# Mutating a nanobody against a DUF3783 protein

The target is a DUF3783 domain-containing protein from Bacillota.

Target sequence: MAQIILTFGLGKEKIKVVRSIAQKNRIQIKEISRKDYNQKLGAIAGIQGFAKEKVIYNGPDFPLEMIVFSGIDSAQIDSFLADYKQTGAQTVPLKAIITPQNIFWTVEALFKELWKEHLHFLPE

Starting nanobody, numbered sequentially along the chain: EVQLVESGGGLVQPGRSLTLSCAASGFTVSTRAMGWYRQAPGKQRELVAAISGGGTNYADSVKGRFTISRDNAKNSIYLQMNSLRPEDTALYYCAAAGLSPLSQYWGQGTQVTVSS

Modelled complex:
């Protein structure tokens, strides 16, 4: 799988930080617009055997920011997260890698699943 | 510690069958999404088949020929590969989704070579 970082709904400061770290490590970055939230993760990551749907997403927006790592191992992710933290930028709340399960999920489905996990662990 | 160990690879003639096995330890296979990936020389690793609590999914290139299955008693998953073709030649990896959305585990791979 190609090494790519997918971003969803990041603010300008956070996207700038992610681009800087990705460029330093020669990892591709792709900003995914809301119109593509009906696409499978495998398709938007450019993984062989996945094609984009022609239908534009018209469902609800998601209020949180998300990063998805494709083709990037745990040591690289740990390094990315350490570098991100060192910049002082605010944390991106939702993060995932592409797995055997979610590669077939739409972006919308991944948001819903990670959002449930996020709410479950939020402090009072 | 999570470990995934693949076996069953080998050299086979086109049109023949193989069964790959992936034995898991450190977790119960029924509780996680798992899959088979393959990587041919000079190509990117690609998903072949996935299995989760609700069902199975296959890459278009293997549909109708390959079957993923799970044996909870042996804590293993399998890939039944029928009607093998030269383009199925690859290093085959077992993978499991981790408990965190940032984790997954890989086996060492088992080589499948389809040649006359």
């Amino acid at each position: 799988m190609a090494q790519i970082i997918l971003t969803f709904g990041l603010g300008k400061e956070k996207i700038k930080v992610v681009r800087s770290i990705a460029q330093k490590n020669r990892i591709q970055i792709k900003e995914i617009s809301r119109k593509d939230y009906n696409q499978k993760l495998g398709a938007i990551a450019g993984i062989q055997g996945f094609a984009k749907e022609k239908v534009i997403y018209n469902g609800p927006d998601f209020p949180l920011e998300m990063i998805v790592f494709s083709g990037i191992d745990s040591a690289q992710i740990d390094s990315f997260l350490a570098d991100y933290k060192q910049t002082g930028a605010q944390t991106v709340p939702l993060k995932a890698i592409i797995t055997p399960q979610n590669i077939f999920w739409t972006v919308e489905a991944l948001f819903k699943e990670l959002w449930k996990e996020h709410l479950h662990f939020l402090p009072e | 510690e999570v470990q995934l160990v693949e076996s069953g690879g080998g050299l086979v003639q086109p049109g023949r069958s193989l069964t790959l096995s992936c034995a898991a330890s450190g977790f119960t296979v029924s509780t996680r999404a798992m899959g088979w990936y393959r990587q041919a020389p000079g190509k990117q690793r690609e998903l072949v088949a996935a299995i989760s609590g609700g069902g199975t999914n296959y890459a278009d290139s293997v549909k109708g020929r390959f079957t993923i299955s799970r044996d909870n008693a042996k804590n293993s998953i399998y890939l039944q590969m029928n009607s093998l073709r030269p383009e199925d030649t690859a290093l085959y990896y077992c993978a499991a989704a981790g408990l965190s959305p940032l984790s997954q585990y890989w086996g060492q791979g088992t080589q499948v070579t389809v040649s006359s």

All structures and binding outcomes here are computed predictions, not laboratory measurements.

## Step 1: A97S+L99A

Q: Is A97S+L99A good or bad for predicted binding?

A: Bad. In the binder's CDR3 loop, A97 rests against target T99, while L99 has no steady partner. The mutations add a hydroxyl to the first and shorten the second, and the binder can no longer be placed reliably. The contacts don't explain why. The starting design remains the incumbent, the one to beat.

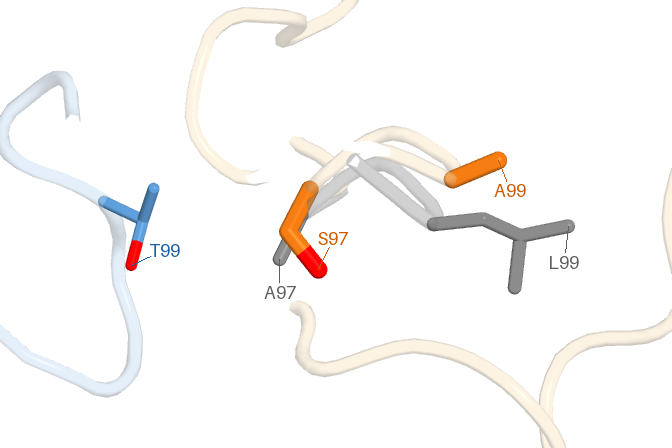
A97S+L99A near target T99, with old side chains gray, new ones orange and target residues blue. Here and below, any dashes link polar atoms that lie close in one sampled model; only those that persist from model to model count as bonds in the text.

## Step 2: A50F+Q104F

Q: Consider A50F+Q104F. Does it raise, lower or preserve predicted binding?

A: It lowers it sharply. Binder A50, in CDR2, sits against target P100 and F104. Binder Q104, in CDR3, touches target I97 and hydrogen-bonds to the backbone of I98. Phenylalanine may crowd the first site, and its side chain cannot hydrogen-bond at the second. No dependable complex emerges, and the incumbent stays.

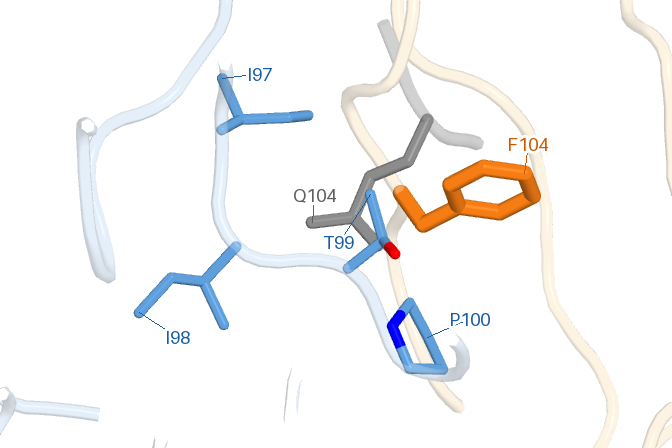
Q104F beside target I97, I98, T99 and P100.

## Step 3: G98S+L102D

Q: What is the verdict on G98S+L102D: tighter, looser or the same predicted binding?

A: Much looser. Binder G98 has no consistent contact, but L102 nestles against target F69, K95 and A96. Aspartate would bring a charge to this largely nonpolar patch, a likely cost, though serine may also restrict the loop. The binder's placement becomes uncertain, and both mutations are dropped.

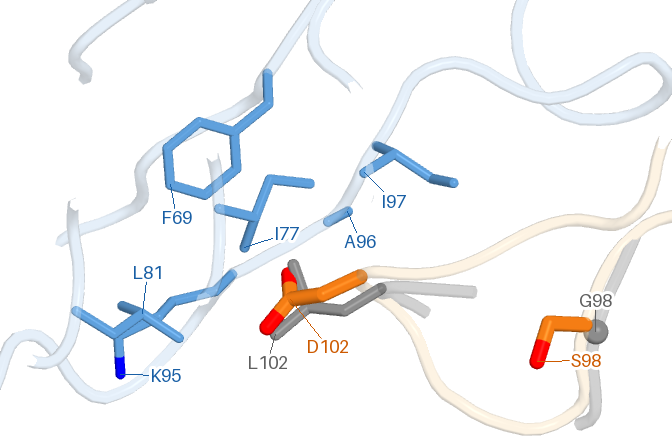
G98S+L102D overlaid on the incumbent's pose, near target F69, K95 and A96.

## Step 4: A97H+L102F

Q: Good or bad for modelled binding: A97H+L102F?

A: Very bad. Both binder side chains grow, one beside target T99 and the other at the F69 patch. Phenylalanine keeps leucine's oily character, so the trouble may be bulk at either site. There is no trustworthy structure to settle which, and the incumbent holds.

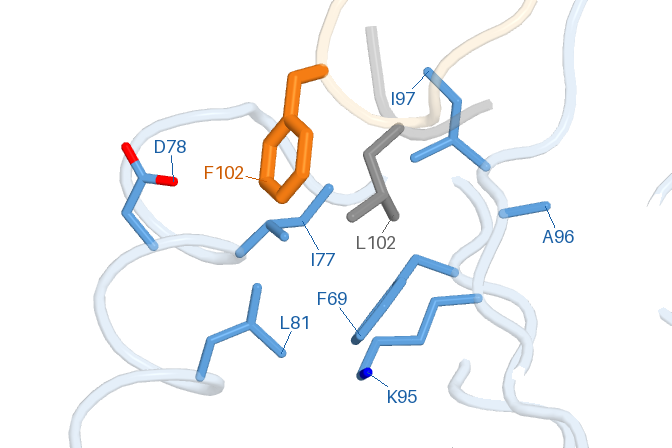
L102F superimposed on the incumbent's pose, with target F69, K95 and A96.

## Step 5: S52Q+L102I

Q: Does S52Q+L102I raise, lower or preserve expected binding?

A: It lowers it greatly. Binder S52 only grazes target Q101, and glutamine lengthens it. Isoleucine matches binder L102 in size but branches nearer the backbone, which could spoil the fit against target F69 and A96. Either mutation might account for the unsettled docking, and neither is kept.

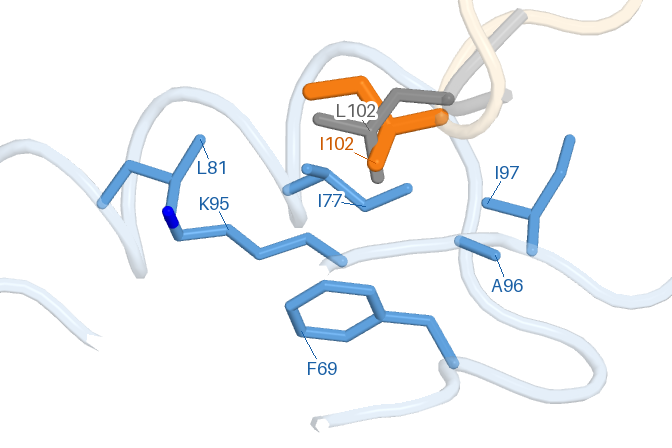
L102I among target F69, I77, K95 and A96.

## Step 6: L102D+Q104L

Q: Is L102D+Q104L predicted to bind tighter, looser or the same?

A: Far looser. Aspartate again replaces the leucine at the target's F69 patch, while Q104L removes the amide that bonds to the backbone of target I98. Putting charge at a greasy contact and grease at a polar one plausibly hurts both. The binder finds no clear seat, so the incumbent stands.

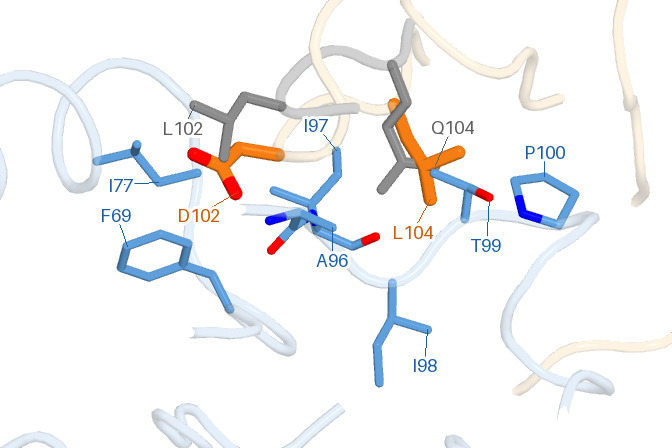
L102D+Q104L laid over the incumbent's pose, with target F69, A96, I97 and I98.

## Step 7: P101A+S103D

Q: Is P101A+S103D good or bad for computed binding?

A: Very bad. Binder P101 lies against target A96 and L114 and makes a backbone-to-backbone hydrogen bond with I97. Binder S103 merely brushes target I97 and T99. Alanine gives up a ring that probably holds the loop in shape for that bond, and aspartate adds a charge nearby. The complex becomes ill defined, and the pair is discarded.

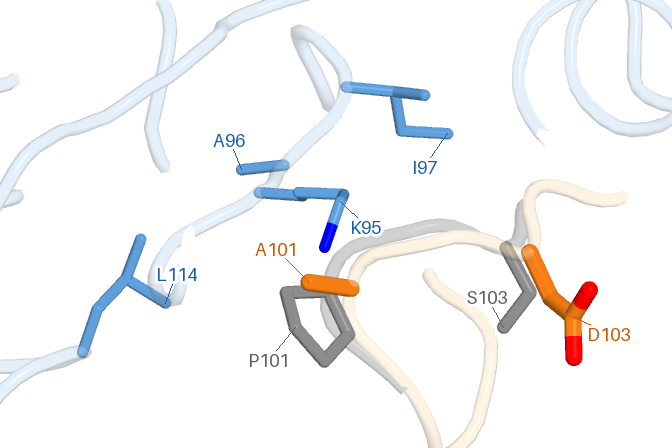
P101A+S103D overlaid on the incumbent's pose, beside target A96, I97 and L114.

## Step 8: A33S+A97V

Q: Consider A33S+A97V. Does predicted binding rise, fall or hold?

A: It falls. Binder A33, in CDR1, touches target Q101, and binder A97 touches nearby T99. Both replacements are a little larger, so space along this stretch may be limited, though the variant's placement is too doubtful to confirm that. The incumbent is unchanged.

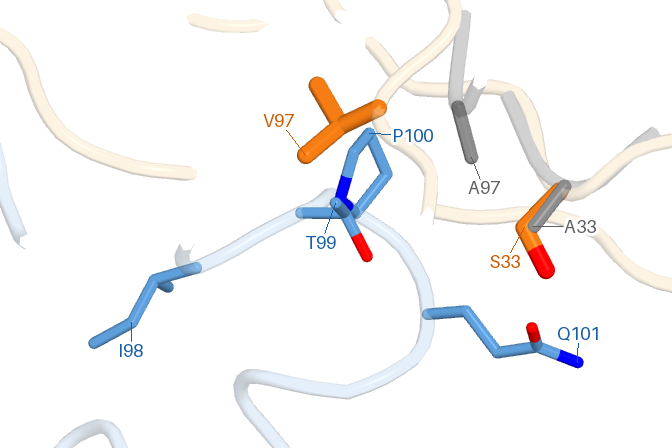
A33S+A97V superimposed on the incumbent's pose, along target I98 to Q101.

## Step 9: N57L+Q104I

Q: Give a verdict on N57L+Q104I: tighter, looser or the same modelled binding?

A: Looser. Binder N57 leans on target F104, and binder Q104 bonds to the backbone of target I98. Both amides become hydrocarbons. Leucine might seem suited to an aromatic neighbor, but lost hydrogen bonding may outweigh any gain. No convincing arrangement appears, and neither mutation carries forward.

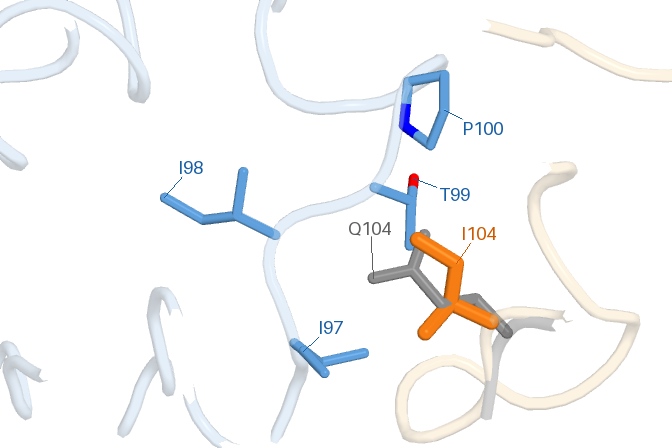
Q104I next to target I97, I98, T99 and P100.

## Step 10: A50V+A95K

Q: Good or bad for predicted binding: A50V+A95K?

A: Bad. Both binder alanines are near target P100: A50 contacts it along with target F104, while A95 only skims it. A branched valine and a long, charged lysine may demand more room than exists around the proline. The docking is unreliable, and the incumbent stays.

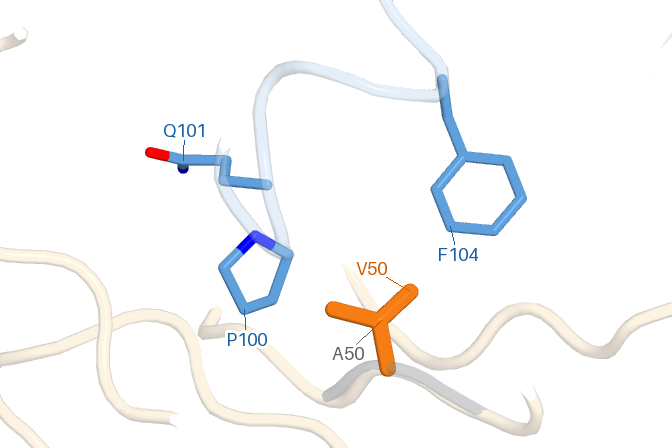
A50V laid over the incumbent's pose, facing target P100, Q101 and F104.

## Step 11: A97V+P101A

Q: Does A97V+P101A raise, lower or preserve computed binding?

A: It lowers it steeply. Valine adds bulk beside target T99, and alanine removes the ring that meets target A96 and L114, leaving the binding mode unresolved. Both pairs containing P101A lose heavily, which casts suspicion on it without isolating it. The incumbent survives.

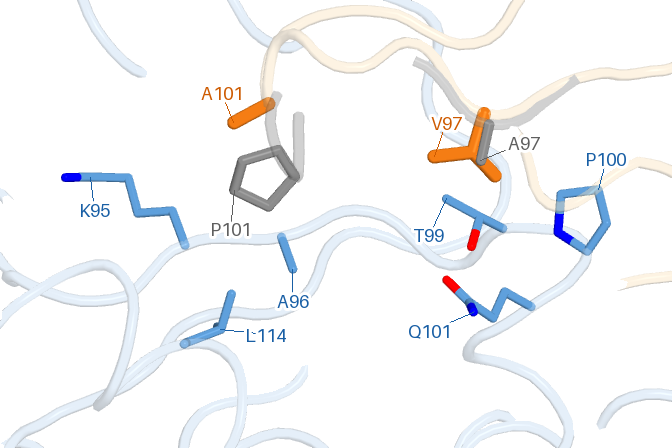
A97V+P101A overlaid on the incumbent's pose, near target A96, T99 and L114.

## Step 12: A33S+S103T

Q: With A33S+S103T, is binding expected to be tighter, looser or the same?

A: Looser. Binder A33 gains a hydroxyl beside target Q101, and binder S103 gains a methyl at its faint contact with target I97 and T99. Crowding is possible, but with the new geometry uncertain, the contacts offer no firm explanation. The pair is set aside.

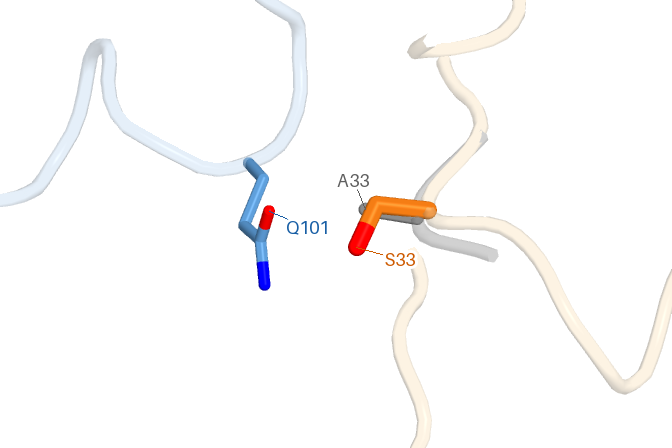
A33S beside target Q101.

## Step 13: A33G+A97S

Q: Is A33G+A97S good or bad for predicted binding?

A: Very good. Where binder A33 simply touched target Q101, G33 hydrogen-bonds to it through the backbone. Binder S97 keeps the contact with target T99 and also hydrogen-bonds to Q101. Removing a methyl may let the glutamine's amide reach both partners.

Elsewhere, binder S52 now meets target F104, and binder N57 touches target G49 and bonds to the backbone of Q48. In the framework, binder Q44 loses target A2, and binder L47 loses target I103 and F104. A97S was also in the losing pair of step 1, so its company appears to matter. This variant becomes the incumbent.

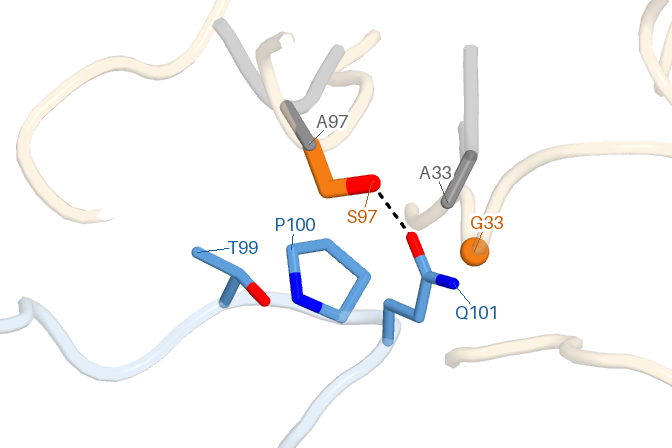
A33G+A97S around target T99, P100 and Q101.

## Step 14: S52F+G55S

Q: Consider S52F+G55S. Does it raise, lower or preserve modelled binding?

A: It raises it. Binder S52 contacted only target F104, whereas F52 spreads across target Q101, F104 and W105. Binder position 55 goes from a glancing touch on F104 to a fuller contact, though binder Q104 loses a contact with target T99. An aromatic ring plausibly suits this aromatic surface, but the credit cannot be split between the mutations. Both join A33G+A97S in the new incumbent.

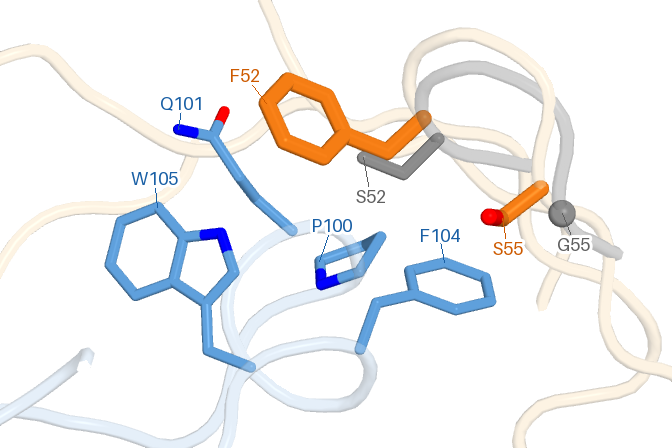
S52F+G55S with target P100, Q101, F104 and W105.

## Step 15: P101G+L102H

Q: What is the verdict on P101G+L102H: tighter, looser or the same predicted binding?

A: Much looser. Binder P101 and L102 together cover target F69, K95, A96 and L114. Glycine makes the loop more flexible and histidine makes it more polar, probably undermining that fit. The binder has no assured position, and the incumbent holds.

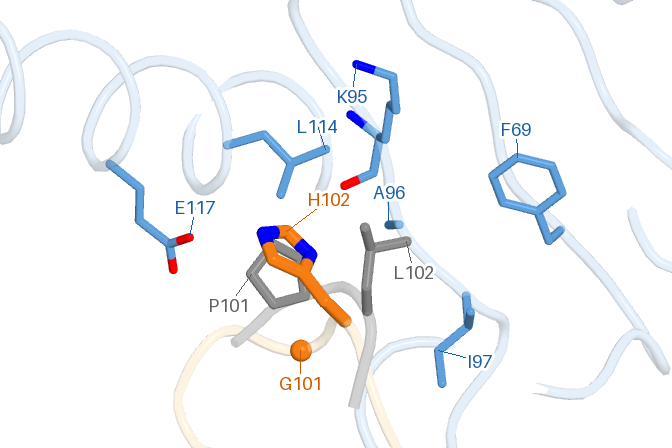
P101G+L102H superimposed on the incumbent's pose, with target F69, K95, A96 and L114.

## Step 16: G35T+S55R

Q: Good or bad for computed binding: G35T+S55R?

A: Very bad. Binder G35 hardly reaches target P100, while T35 presses against it. Binder R55 keeps the contact with target F104 and adds a hydrogen bond to its backbone. However, binder Y37 and A50 both lose P100, with Y37 picking up target M1. Threonine may be wedging the proline away from its partners, so that the new contacts cost more than they bring. Neither mutation is kept.

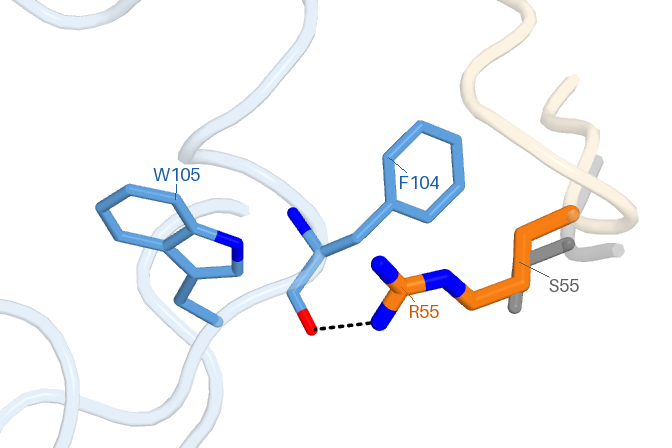
S55R beside target F104 and W105.

## Step 17: P101G+L102S

Q: Does P101G+L102S raise, lower or preserve predicted binding?

A: It lowers it severely. The binder gives up both the ring against target A96 and L114 and the leucine against target F69. Glycine and serine likely offer too little rigidity and nonpolar surface to replace them. No credible complex forms in the prediction, and the incumbent stays.

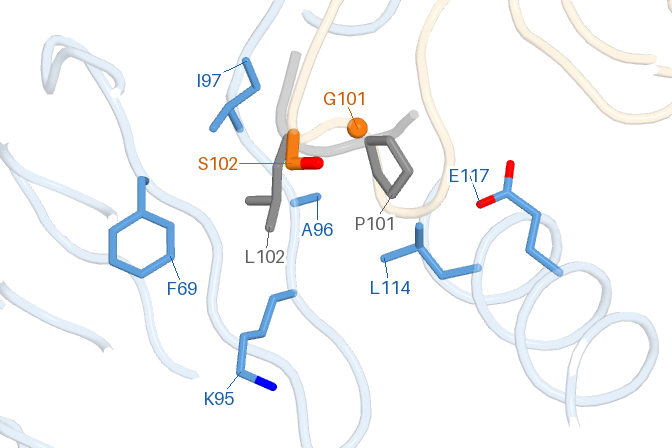
P101G+L102S near target F69, A96, I97 and L114.

## Step 18: G33N+L102W

Q: Is G33N+L102W expected to bind tighter, looser or the same?

A: Far looser. Asparagine adds a side chain where the backbone of binder G33 bonds to target Q101, and tryptophan is much bigger than the leucine at the target's F69 patch. Either could obstruct the fit, but the docking is too uncertain to tell. Both are dropped.

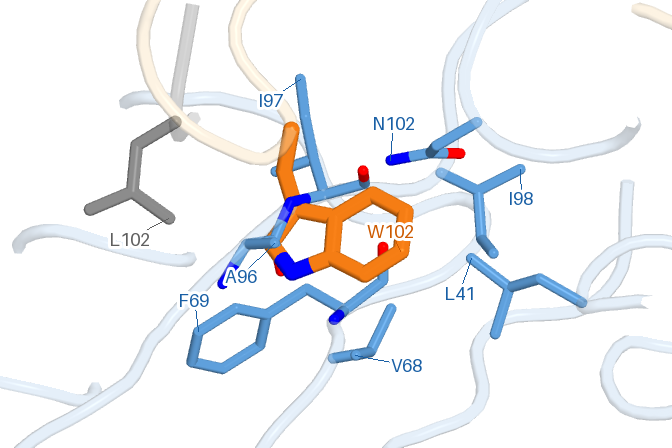
L102W laid over the incumbent's pose, among target L41, V68, F69 and A96.

## Step 19: G33S+S55R

Q: Is G33S+S55R good or bad for modelled binding?

A: Very bad. Serine may disturb the bond from binder G33 to target Q101, while arginine puts a long, charged chain by target F104. The resulting placement is unclear. Each mutation has appeared in other losing pairs, so neither can be singled out, and the incumbent stands.

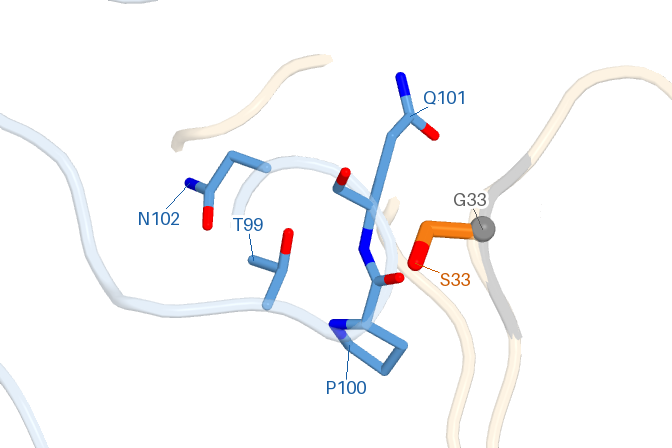
G33S overlaid on the incumbent's pose, along target T99 to N102.

## The final design: A33G+S52F+G55S+A97S

The best design is the incumbent from step 14. It is predicted to bind far better than the start, with a confidently modelled interface.

Final sequence: EVQLVESGGGLVQPGRSLTLSCAASGFTVSTRGMGWYRQAPGKQRELVAAIFGGSTNYADSVKGRFTISRDNAKNSIYLQMNSLRPEDTALYYCAASGLSPLSQYWGQGTQVTVSS

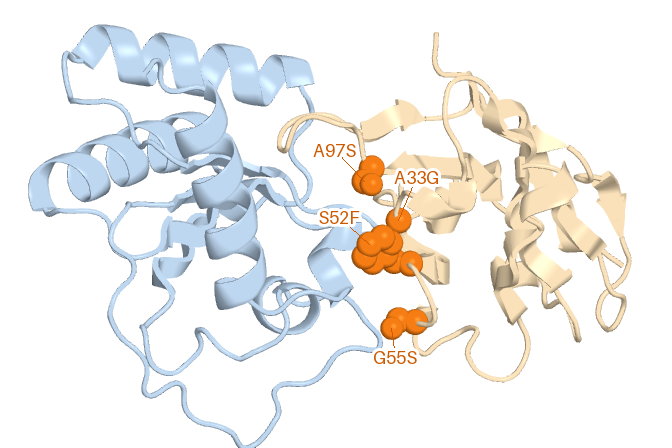
The final complex, with the target pale blue, the binder pale orange and the A33G+S52F+G55S+A97S side chains as orange spheres.

## What this target wants from a binder

Every step changes two residues, so preferences at single positions are inferences.

Around target Q101, the predictions favor small hydrogen-bonding partners: binder G33 through its backbone, and binder S97, which also touches target T99. At target F104 and W105 they favor an aromatic ring, binder F52, with a compact S55 alongside. Binder N57 links target F104 to the loop of Q48, G49 and F50.

In CDR3, the predictions favor keeping binder P101, with its rigid ring and backbone bond to target I97, and binder L102 against target F69, K95 and A96. Every pair that replaces either does far worse, even when leucine becomes isoleucine.

Target P100 seems best served by binder Y37 and a small A50, with binder G35 leaving room. In the framework, the backbones of binder R45 and D60 add hydrogen bonds to target M1 and Q48, respectively.

The predictions argue against bulk at binder positions 33, 35, 50 and 97, arginine at 55, and hydrophobic replacements for binder Q104, although that residue is not among the final design's main contacts. Overall, they favor small residues facing target T99 to Q101, an aromatic partner for target F104 and W105, and an intact proline and leucine in CDR3.